The site on the TnpV protein from Enterococcus poses a problem of mixed chemistry. Its helical surface sets charged lysines and a glutamate among aromatic rings, a proline, a methionine and small polar side chains. A binder must cover the greasy parts while leaving the polar groups either partnered or open to water.

Target sequence: MLELLSLKCLRKCCNISTRFTKNYKKRRKKIMNTPLLQMSNQKEFDQPLQDYGMIAKEYLKENYPFQYTNLMTEGDLMKYLHNLQECAINQEMNLEQQALKVNPYPNTENSLQLANHLKVIQSQVMEQVILEIQSQIDNP

The starting design is a 70-residue minibinder: SEEERIEELKERFVEAAGEGNREAMYNVIREMRKVKRTLGEEDPETLIKLYDALEEEDFEKAKEEFEEYV

Folding the sequences together gives this model.
């Protein structure tokens, strides 16, 4: 049940991001005479990928080499990966909040116990987000 | 002939790599991909190694990988 709800949430986030990207491009074309906005878009796609973006890159490269090379040749790979990364980061935040509601911090002043509780939650959330990234690449 | 086209692309790639001209190298790769599609010889794994060399900006390695891709 939670995994099914999580998959729906990530797909909604990616769909919203896709719609935002299309609408942003339309508005950007209208505003493109503003040098600052042009520089912002170029810098956004030039930024190094973070952990989830690198995980997505390696998964795509290993499992879908034709799609990887097609995106690379068209110059779209970094845009695709940054979109996935942003969706994954947002989903991580949502899942962490949900997990803490279901499994709240124990009522203790033992800082080691509190830190271990968070570490377990964060590990479970990260594993789920990675599965959702892979599922999104498998079924775009 | 296709052999003459391939040799032209090899020469352009070496020149672009010597200049560090990434845009020119990507253009050569696009043209070579068209030749390989016509021949039915697409190999994404070799192409990925070539793109990896370009991302690392290792243009000597990129020349080696282009020869393998061709």
């Amino acid at each position: 049940m939670l995994e099914l709800l999580s998959l729906k949430c990530l797909r909604k986030c990616c769909n919203i991001s896709t719609r935002f990207t299309k609408n942003y491009k339309k508005r950007r074309k209208k505003i493109m005479n503003t040098p600052l906005l042009q520089m912002s878009n170029q810098k956004e796609f030039d930024q190094p990928l973070q952990d989830y973006g690198m995980i997505a890159k390696e998964y795509l490269k290993e499992n879908y080499p034709f799609q990887y090379t097609n995106l690379m040749t068209e110059g779209d790979l970094m845009k695709y990966l940054h979109n996935l990364q942003e969706c994954a980061i947002n989903q991580e935040m949502n899942l962490e909040q949900q997990a803490l509601k279901v499994n709240p911090y124990p009522n203790t002043e033992n800082s080691l116990q509190l830190a271990n509780h968070l570490k377990v939650i964060q590990s479970q959330v990260m594993e789920q987000v990675i599965l959702e990234i892979q599922s999104q690449i498998d079924n775009p | 002939s296709e052999e003459e086209r391939i040799e032209e692309l090899k020469e352009r790639f070496v020149e672009a790599a010597g200049e560090g001209n990434r845009e020119a190298m990507y253009n050569v790769i696009r043209e070579m991909r068209k030749v390989k599609r016509t021949l039915g010889e697409e190999d994404p794994e070799t192409l990925i190694k070539l793109y990896d060399a370009l991302e690392e900006e290792d243009f000597e390695k990129a020349k080696e990988e282009f020869e393998e891709y061709v």

Every structure and binding outcome here is a computed prediction, untested by experiment. Each variant is made from the current lead, the best design so far, which at first is the starting design.

## Variant 1: E42I

Problem: The binder's Glu42, in a loop, only grazes target Phe66. What is the predicted binding consequence of E42I?

Solution: Decline, and a large one. The model cannot place the variant on the target with confidence. Isoleucine looks like a natural partner for an aromatic ring, and the faint original contact does not explain the loss.

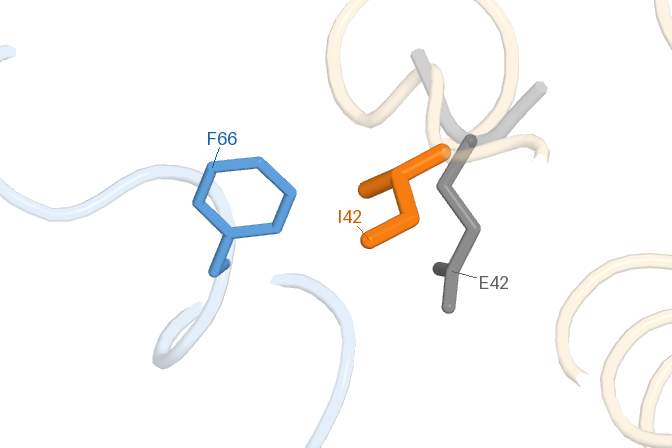
E42I beside target Phe66, with the old side chain in gray, the new one in orange and the target in blue. The close-ups each come from a single predicted structure, whose polar contacts are dashed; some don't hold up in repeat predictions, and the text doesn't count them.

## Variant 2: P44F

Problem: Pro44, in binder helix 3, rests against target Pro65 and Phe66. Is the P44F variant predicted to bind worse?

Solution: Yes, far worse, with no reliable docking. Proline is compact and restrains the backbone, so phenylalanine probably both crowds the target's rings and loosens this end of the helix.

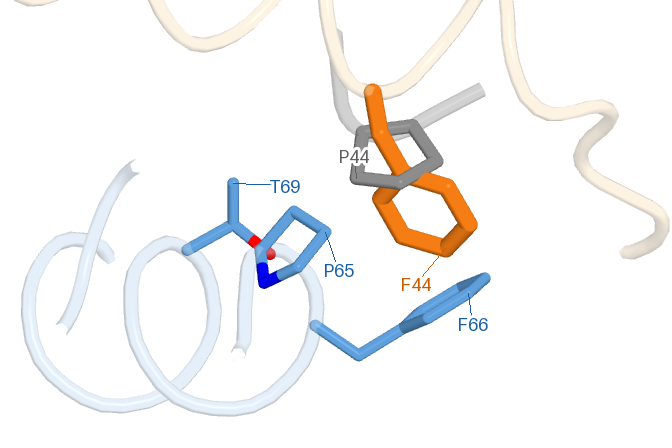
P44F with target Pro65, Phe66 and Thr69.

## Variant 3: D52I

Problem: Asp52, in binder helix 3, forms a salt bridge with target Lys61. How does D52I fare against the current lead in the prediction?

Solution: It fares worse, and its placement is uncertain. Isoleucine cannot pair with a positive charge, so losing the salt bridge is the likely cost.

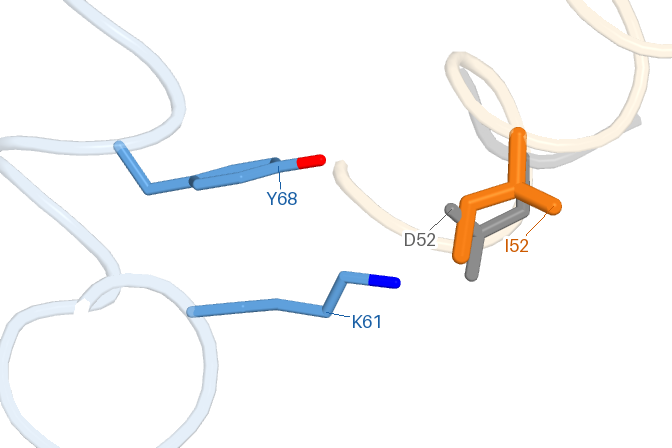
D52I with target Lys61 and Tyr68.

## Variant 4: Y51R

Problem: Tyr51, in binder helix 3, lies against target Thr69 and Met72 and hydrogen-bonds to target Thr73. Where does Y51R land relative to the current lead in predicted binding?

Solution: Far below it. No dependable complex emerges. Arginine can donate hydrogen bonds, but its charge probably sits poorly against methionine and the threonine methyl groups.

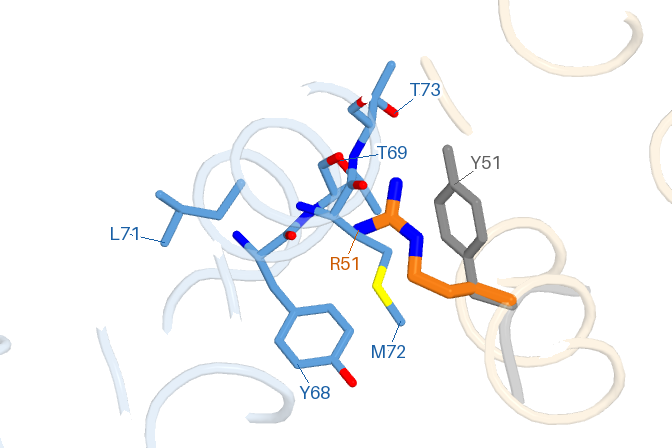
Y51R with target Tyr68, Thr69, Leu71, Met72 and Thr73.

## Variant 5: Y51H

Problem: Y51H puts a smaller ring where the binder's tyrosine meets target Thr69, Met72 and Thr73. Is its predicted binding stronger or weaker?

Solution: Weaker, though the drop is smaller than with arginine. The binding mode is again uncertain. Histidine is more polar than tyrosine, which suggests that a ring alone does not satisfy this patch.

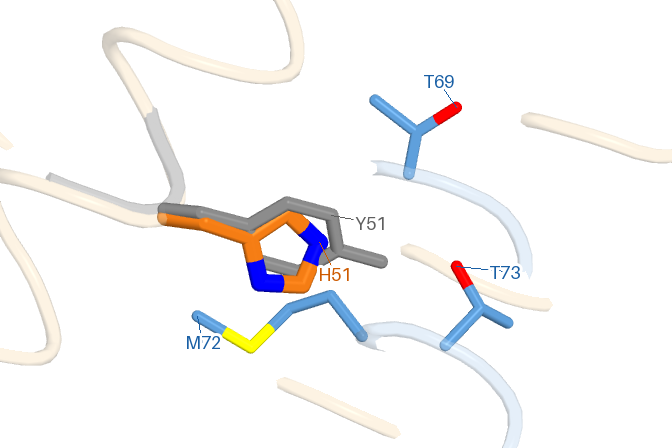
Y51H with target Thr69, Met72 and Thr73.

## Variant 6: E42F

Problem: E42F brings an aromatic ring to the loop position where the binder's Glu42 brushes target Phe66. What verdict describes the predicted effect on binding?

Solution: Decline, a steep one. The model finds no convincing arrangement, so there is no evidence of ring stacking. As with isoleucine, the loop may miss its charged, water-friendly residue.

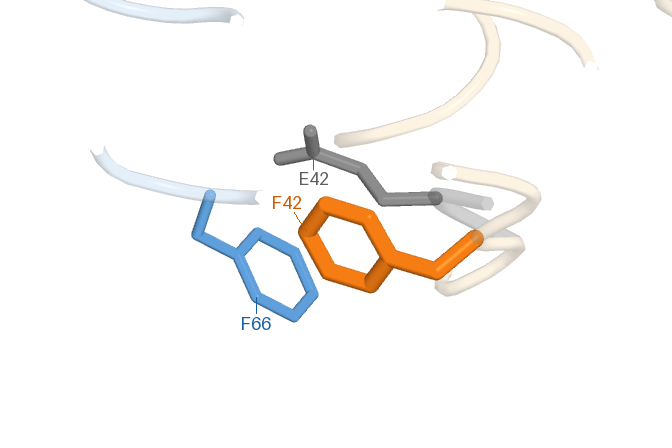
E42F beside target Phe66.

## Variant 7: R33K

Problem: Arg33, in binder helix 2, hydrogen-bonds to the target's Thr69 backbone, Asn70 and Thr73, and also leans on Thr73. Is R33K expected to bind worse?

Solution: No, far better, and it becomes the current lead. Lys33 keeps the hydrogen bond to target Asn70 and lies against Thr69 and Thr73, giving up the other bonds. Its slimmer tip may fit between the threonines more easily than arginine's broad guanidinium group.

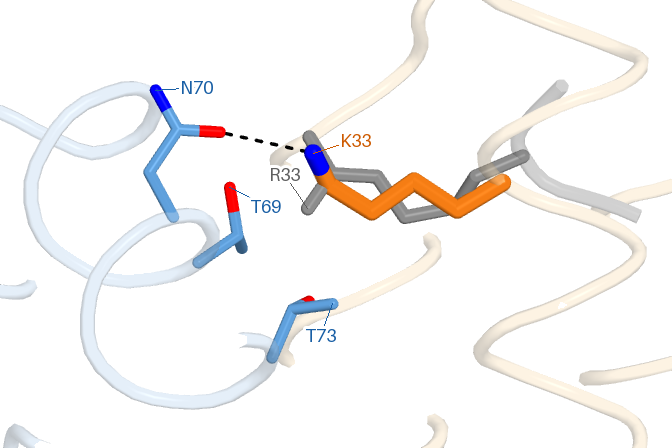
R33K with target Thr69, Asn70 and Thr73.

## Variant 8: L47T

Problem: Leu47, in binder helix 3, touches target Thr69. How does L47T compare with the current lead in modelled binding?

Solution: It fares far worse. Thr47 still reaches target Thr69, while the binder's Glu42 loses its contact with target Phe66. Threonine is shorter, more polar and less inclined to form a helix, any of which could undermine the packing.

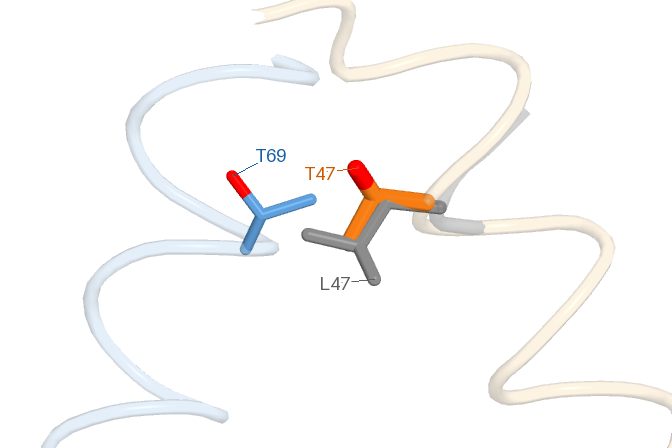
L47T beside target Thr69.

## Variant 9: E42A

Problem: In the current lead, the binder's Glu42 rests on target Phe66. Where does the prediction put E42A relative to that lead?

Solution: Far below it, with no trustworthy placement. Small alanine suffers as isoleucine and phenylalanine do, so bulk is unlikely to be the common cause. Glutamate's charge or its effect on the loop may matter, though the contacts cannot settle this.

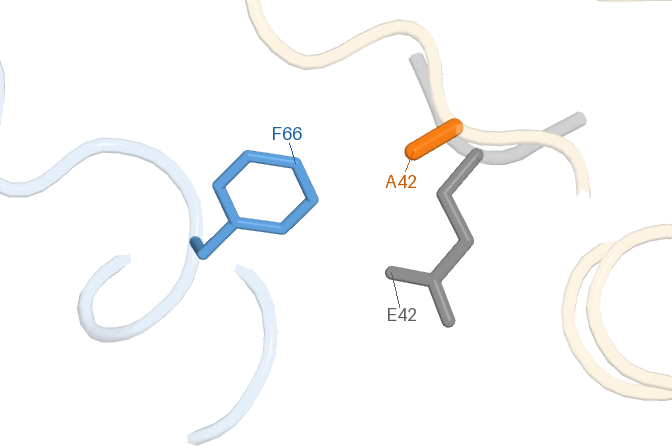
E42A beside target Phe66.

## Variant 10: E2S

Problem: Glu2, in binder helix 1, has no lasting contact with the target. Does E2S make predicted binding stronger or weaker?

Solution: Stronger, and the current lead is now E2S/R33K. Ser2 also stays clear of the target, and the binder's Glu42 slips off target Phe66. The contacts do not account for the gain, which may be an indirect effect on the start of the helix.

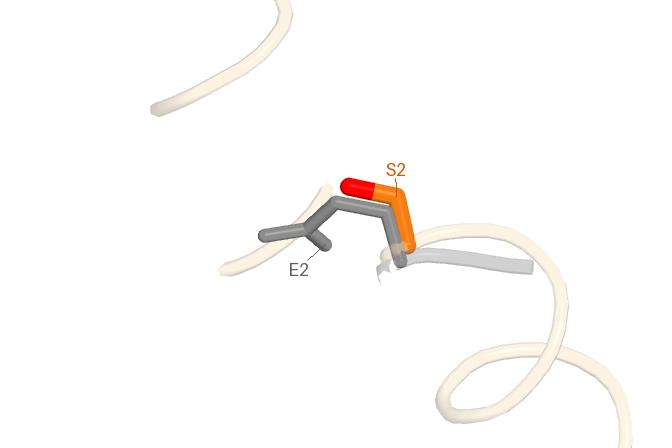
E2S, with no target residue close enough to be drawn.

## Variant 11: K33R

Problem: The binder's Lys33 now hydrogen-bonds to target Asn70 and leans on target Thr73. K33R restores arginine while keeping Ser2. What happens to predicted binding?

Solution: Decline, by a wide margin, and the docking becomes unreliable. Lysine outperforms arginine with either glutamate or serine at binder position 2. Both carry a positive charge, so shape is the likely difference.

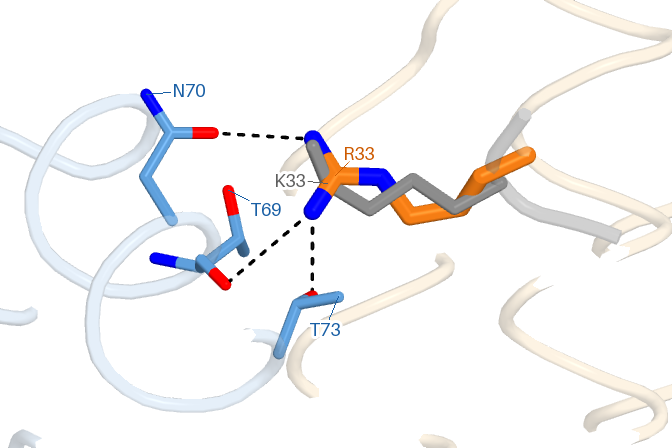
K33R with target Thr69, Asn70 and Thr73.

## Variant 12: L47H

Problem: L47H replaces the binder leucine that lies against target Thr69 with a polar ring. Is the variant predicted to bind worse?

Solution: Yes, much worse. His47 still touches target Thr69, so the contacts alone offer no explanation. A flat, polar side chain plausibly fills the space less well than leucine.

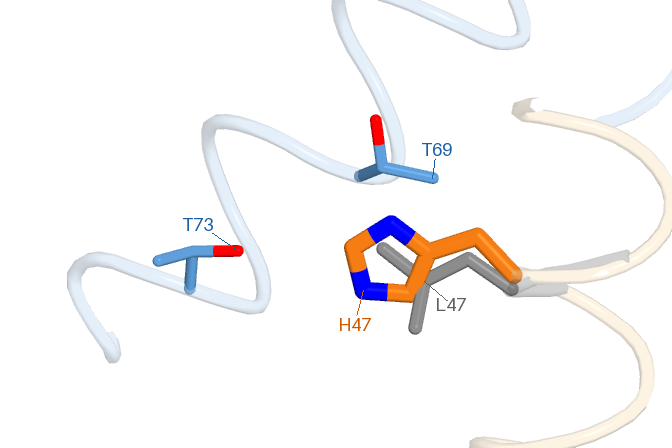
L47H with target Thr69 and Thr73.

## Variant 13: L47F

Problem: L47F puts a larger hydrophobic side chain where the binder's Leu47 meets target Thr69. How is it expected to fare against the current lead?

Solution: It fares far worse. Phe47 keeps the contact with target Thr69, and the binder's Glu42 even returns to target Phe66. Taken with threonine and histidine, this suggests that the position needs leucine's size and shape as well as its greasiness.

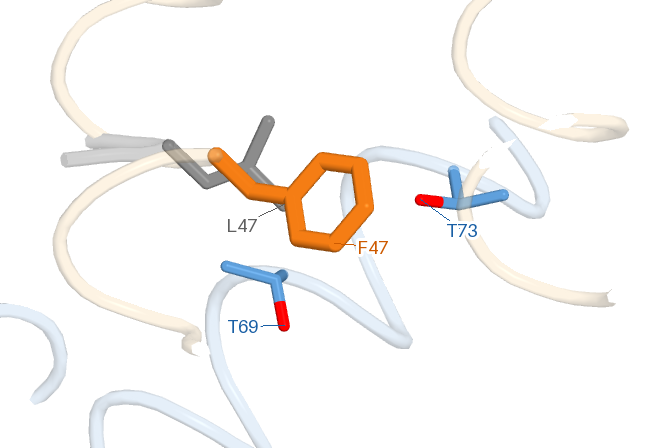
L47F with target Thr69 and Thr73.

## Variant 14: K33S

Problem: K33S shortens the binder side chain that bonds to target Asn70 and rests on target Thr73. Where does it land relative to the current lead in the model?

Solution: Below it. The binder shifts, and Ser33 hydrogen-bonds to target Thr73 instead of Asn70. The binder's Lys34 settles on target Thr73 and its Glu42 on target Phe66, while its Tyr51 loses the bond to Thr73. Serine is probably too short to hold the arrangement that lysine supports.

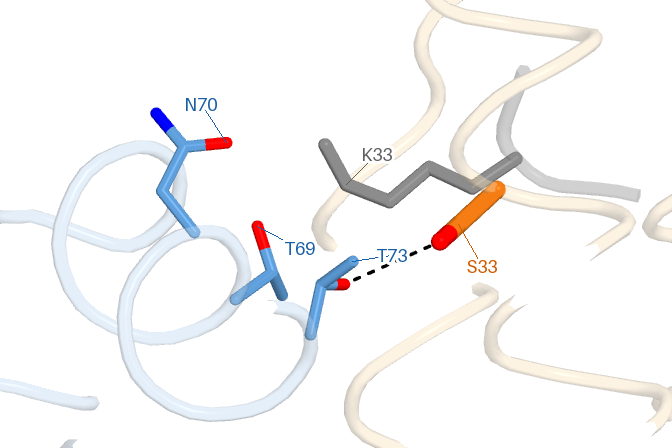
K33S with target Thr69, Asn70 and Thr73.

## Variant 15: I48E

Problem: Ile48, in binder helix 3, nestles among target Lys61, Pro65, Tyr68 and Thr69. Is I48E a stronger or weaker binder in the prediction?

Solution: Much weaker, with no well-defined complex. Glutamate could in principle pair with the target lysine, but burying a carboxylate against proline and tyrosine likely costs more than that would repay.

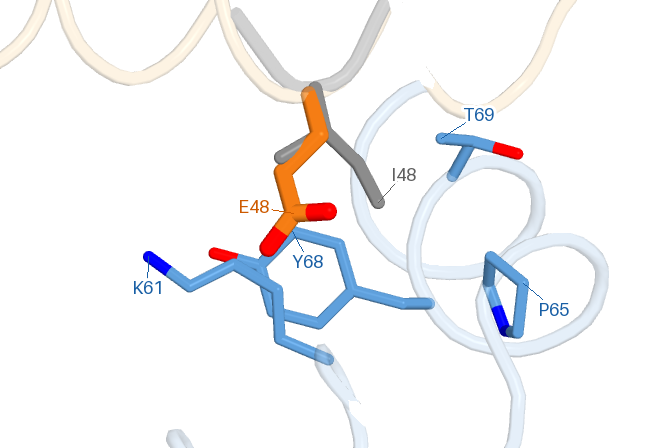
I48E with target Lys61, Pro65, Tyr68 and Thr69.

## Variant 16: R30H

Problem: Arg30, in binder helix 2, lies against target Thr73 and hydrogen-bonds to its backbone. Which verdict sums up the computed binding effect of R30H?

Solution: Decline, a severe one. The model cannot settle on a placement. Histidine is shorter and mostly uncharged, so it probably cannot reproduce arginine's reach to the backbone carbonyl.

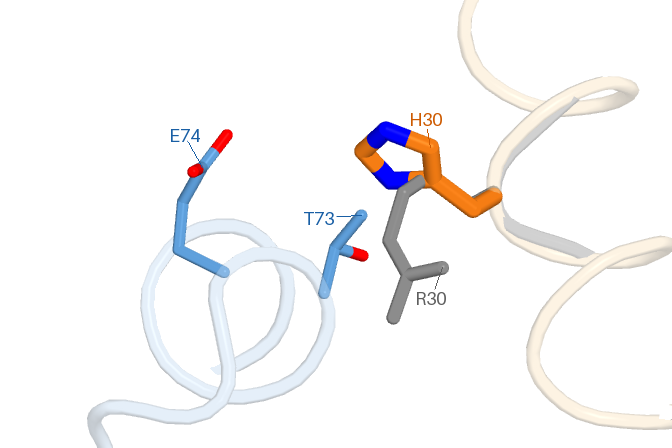
R30H with target Thr73 and Glu74.

## Variant 17: Y51L

Problem: In the current lead, the binder's Tyr51 touches target Met72 and hydrogen-bonds to target Thr73. Is Y51L expected to bind worse?

Solution: No, better, making E2S/R33K/Y51L the current lead. Leu51 gives up the hydrogen bond but fits against target Thr69, Met72 and Thr73. The binder's Glu42 and Glu55 also gain contacts with target Phe66 and Met72, respectively. Given the arginine and histidine results, this patch seems to value nonpolar fit over hydrogen bonding.

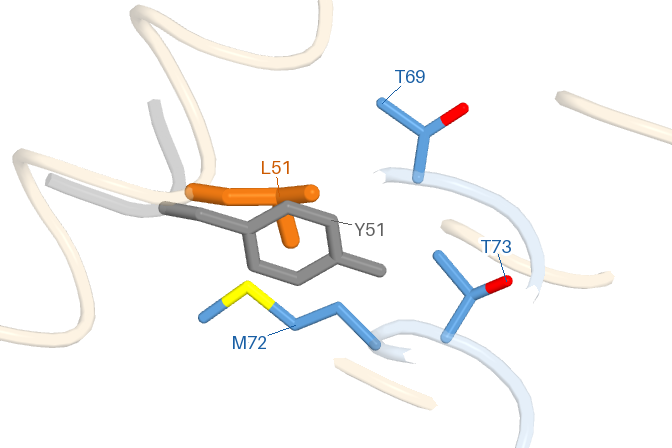
Y51L with target Thr69, Met72 and Thr73.

## Variant 18: L51I

Problem: The binder's Leu51 spans target Thr69, Met72 and Thr73. How does its isomer, in L51I, fare against the current lead in predicted binding?

Solution: It fares worse. Ile51 touches only target Met72, and the binder's Arg30 and Glu55 lose their packing against target Thr73 and Met72, respectively. Isoleucine branches closer to the backbone, which likely keeps it from covering the patch as leucine does.

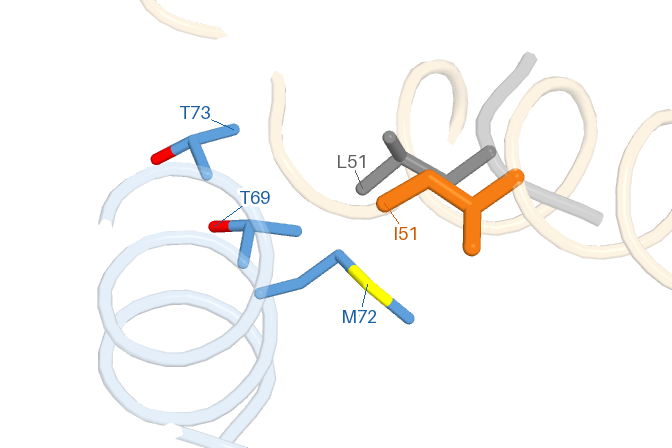
L51I with target Thr69, Met72 and Thr73.

## What the target wants

The best design overall is E2S/R33K/Y51L, which has a confidently modelled interface and is predicted to bind far better than the start.

Final sequence: SSEERIEELKERFVEAAGEGNREAMYNVIREMKKVKRTLGEEDPETLIKLLDALEEEDFEKAKEEFEEYV

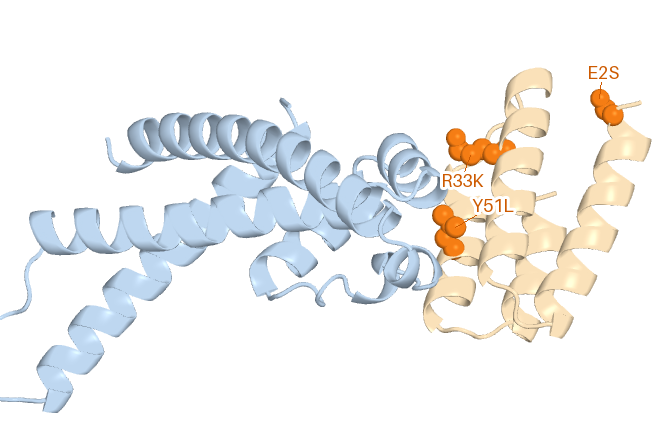
The final complex, with the target in pale blue, the binder in pale orange and the side chains that differ from the start as orange spheres.

The predictions favor a closely fitted nonpolar face on binder helix 3: Pro44 against target Pro65 and Phe66, Leu47 against target Thr69, Ile48 in the patch around target Tyr68, and Leu51 across target Thr69, Met72 and Thr73. Acidic side chains border this face, with the binder's Asp52 pairing with target Lys61 and its Glu55, never mutated here, with target Lys57.

From binder helix 2, the models favor long, basic side chains, specifically Arg30 for the target's Thr73 backbone and Lys33 for target Asn70. They also prefer the binder's loop Glu42 and distant Ser2, for reasons the contacts leave open.

The predictions count against charge at binder positions 48 and 51, rings at 44 and 47, threonine at 47, and histidine or isoleucine at 51. They also disfavor nonpolar replacements for the acids at 42 and 52, histidine at 30, and arginine or serine at 33. On this surface, the fit of a side chain appears to matter more than how many hydrogen bonds it can make.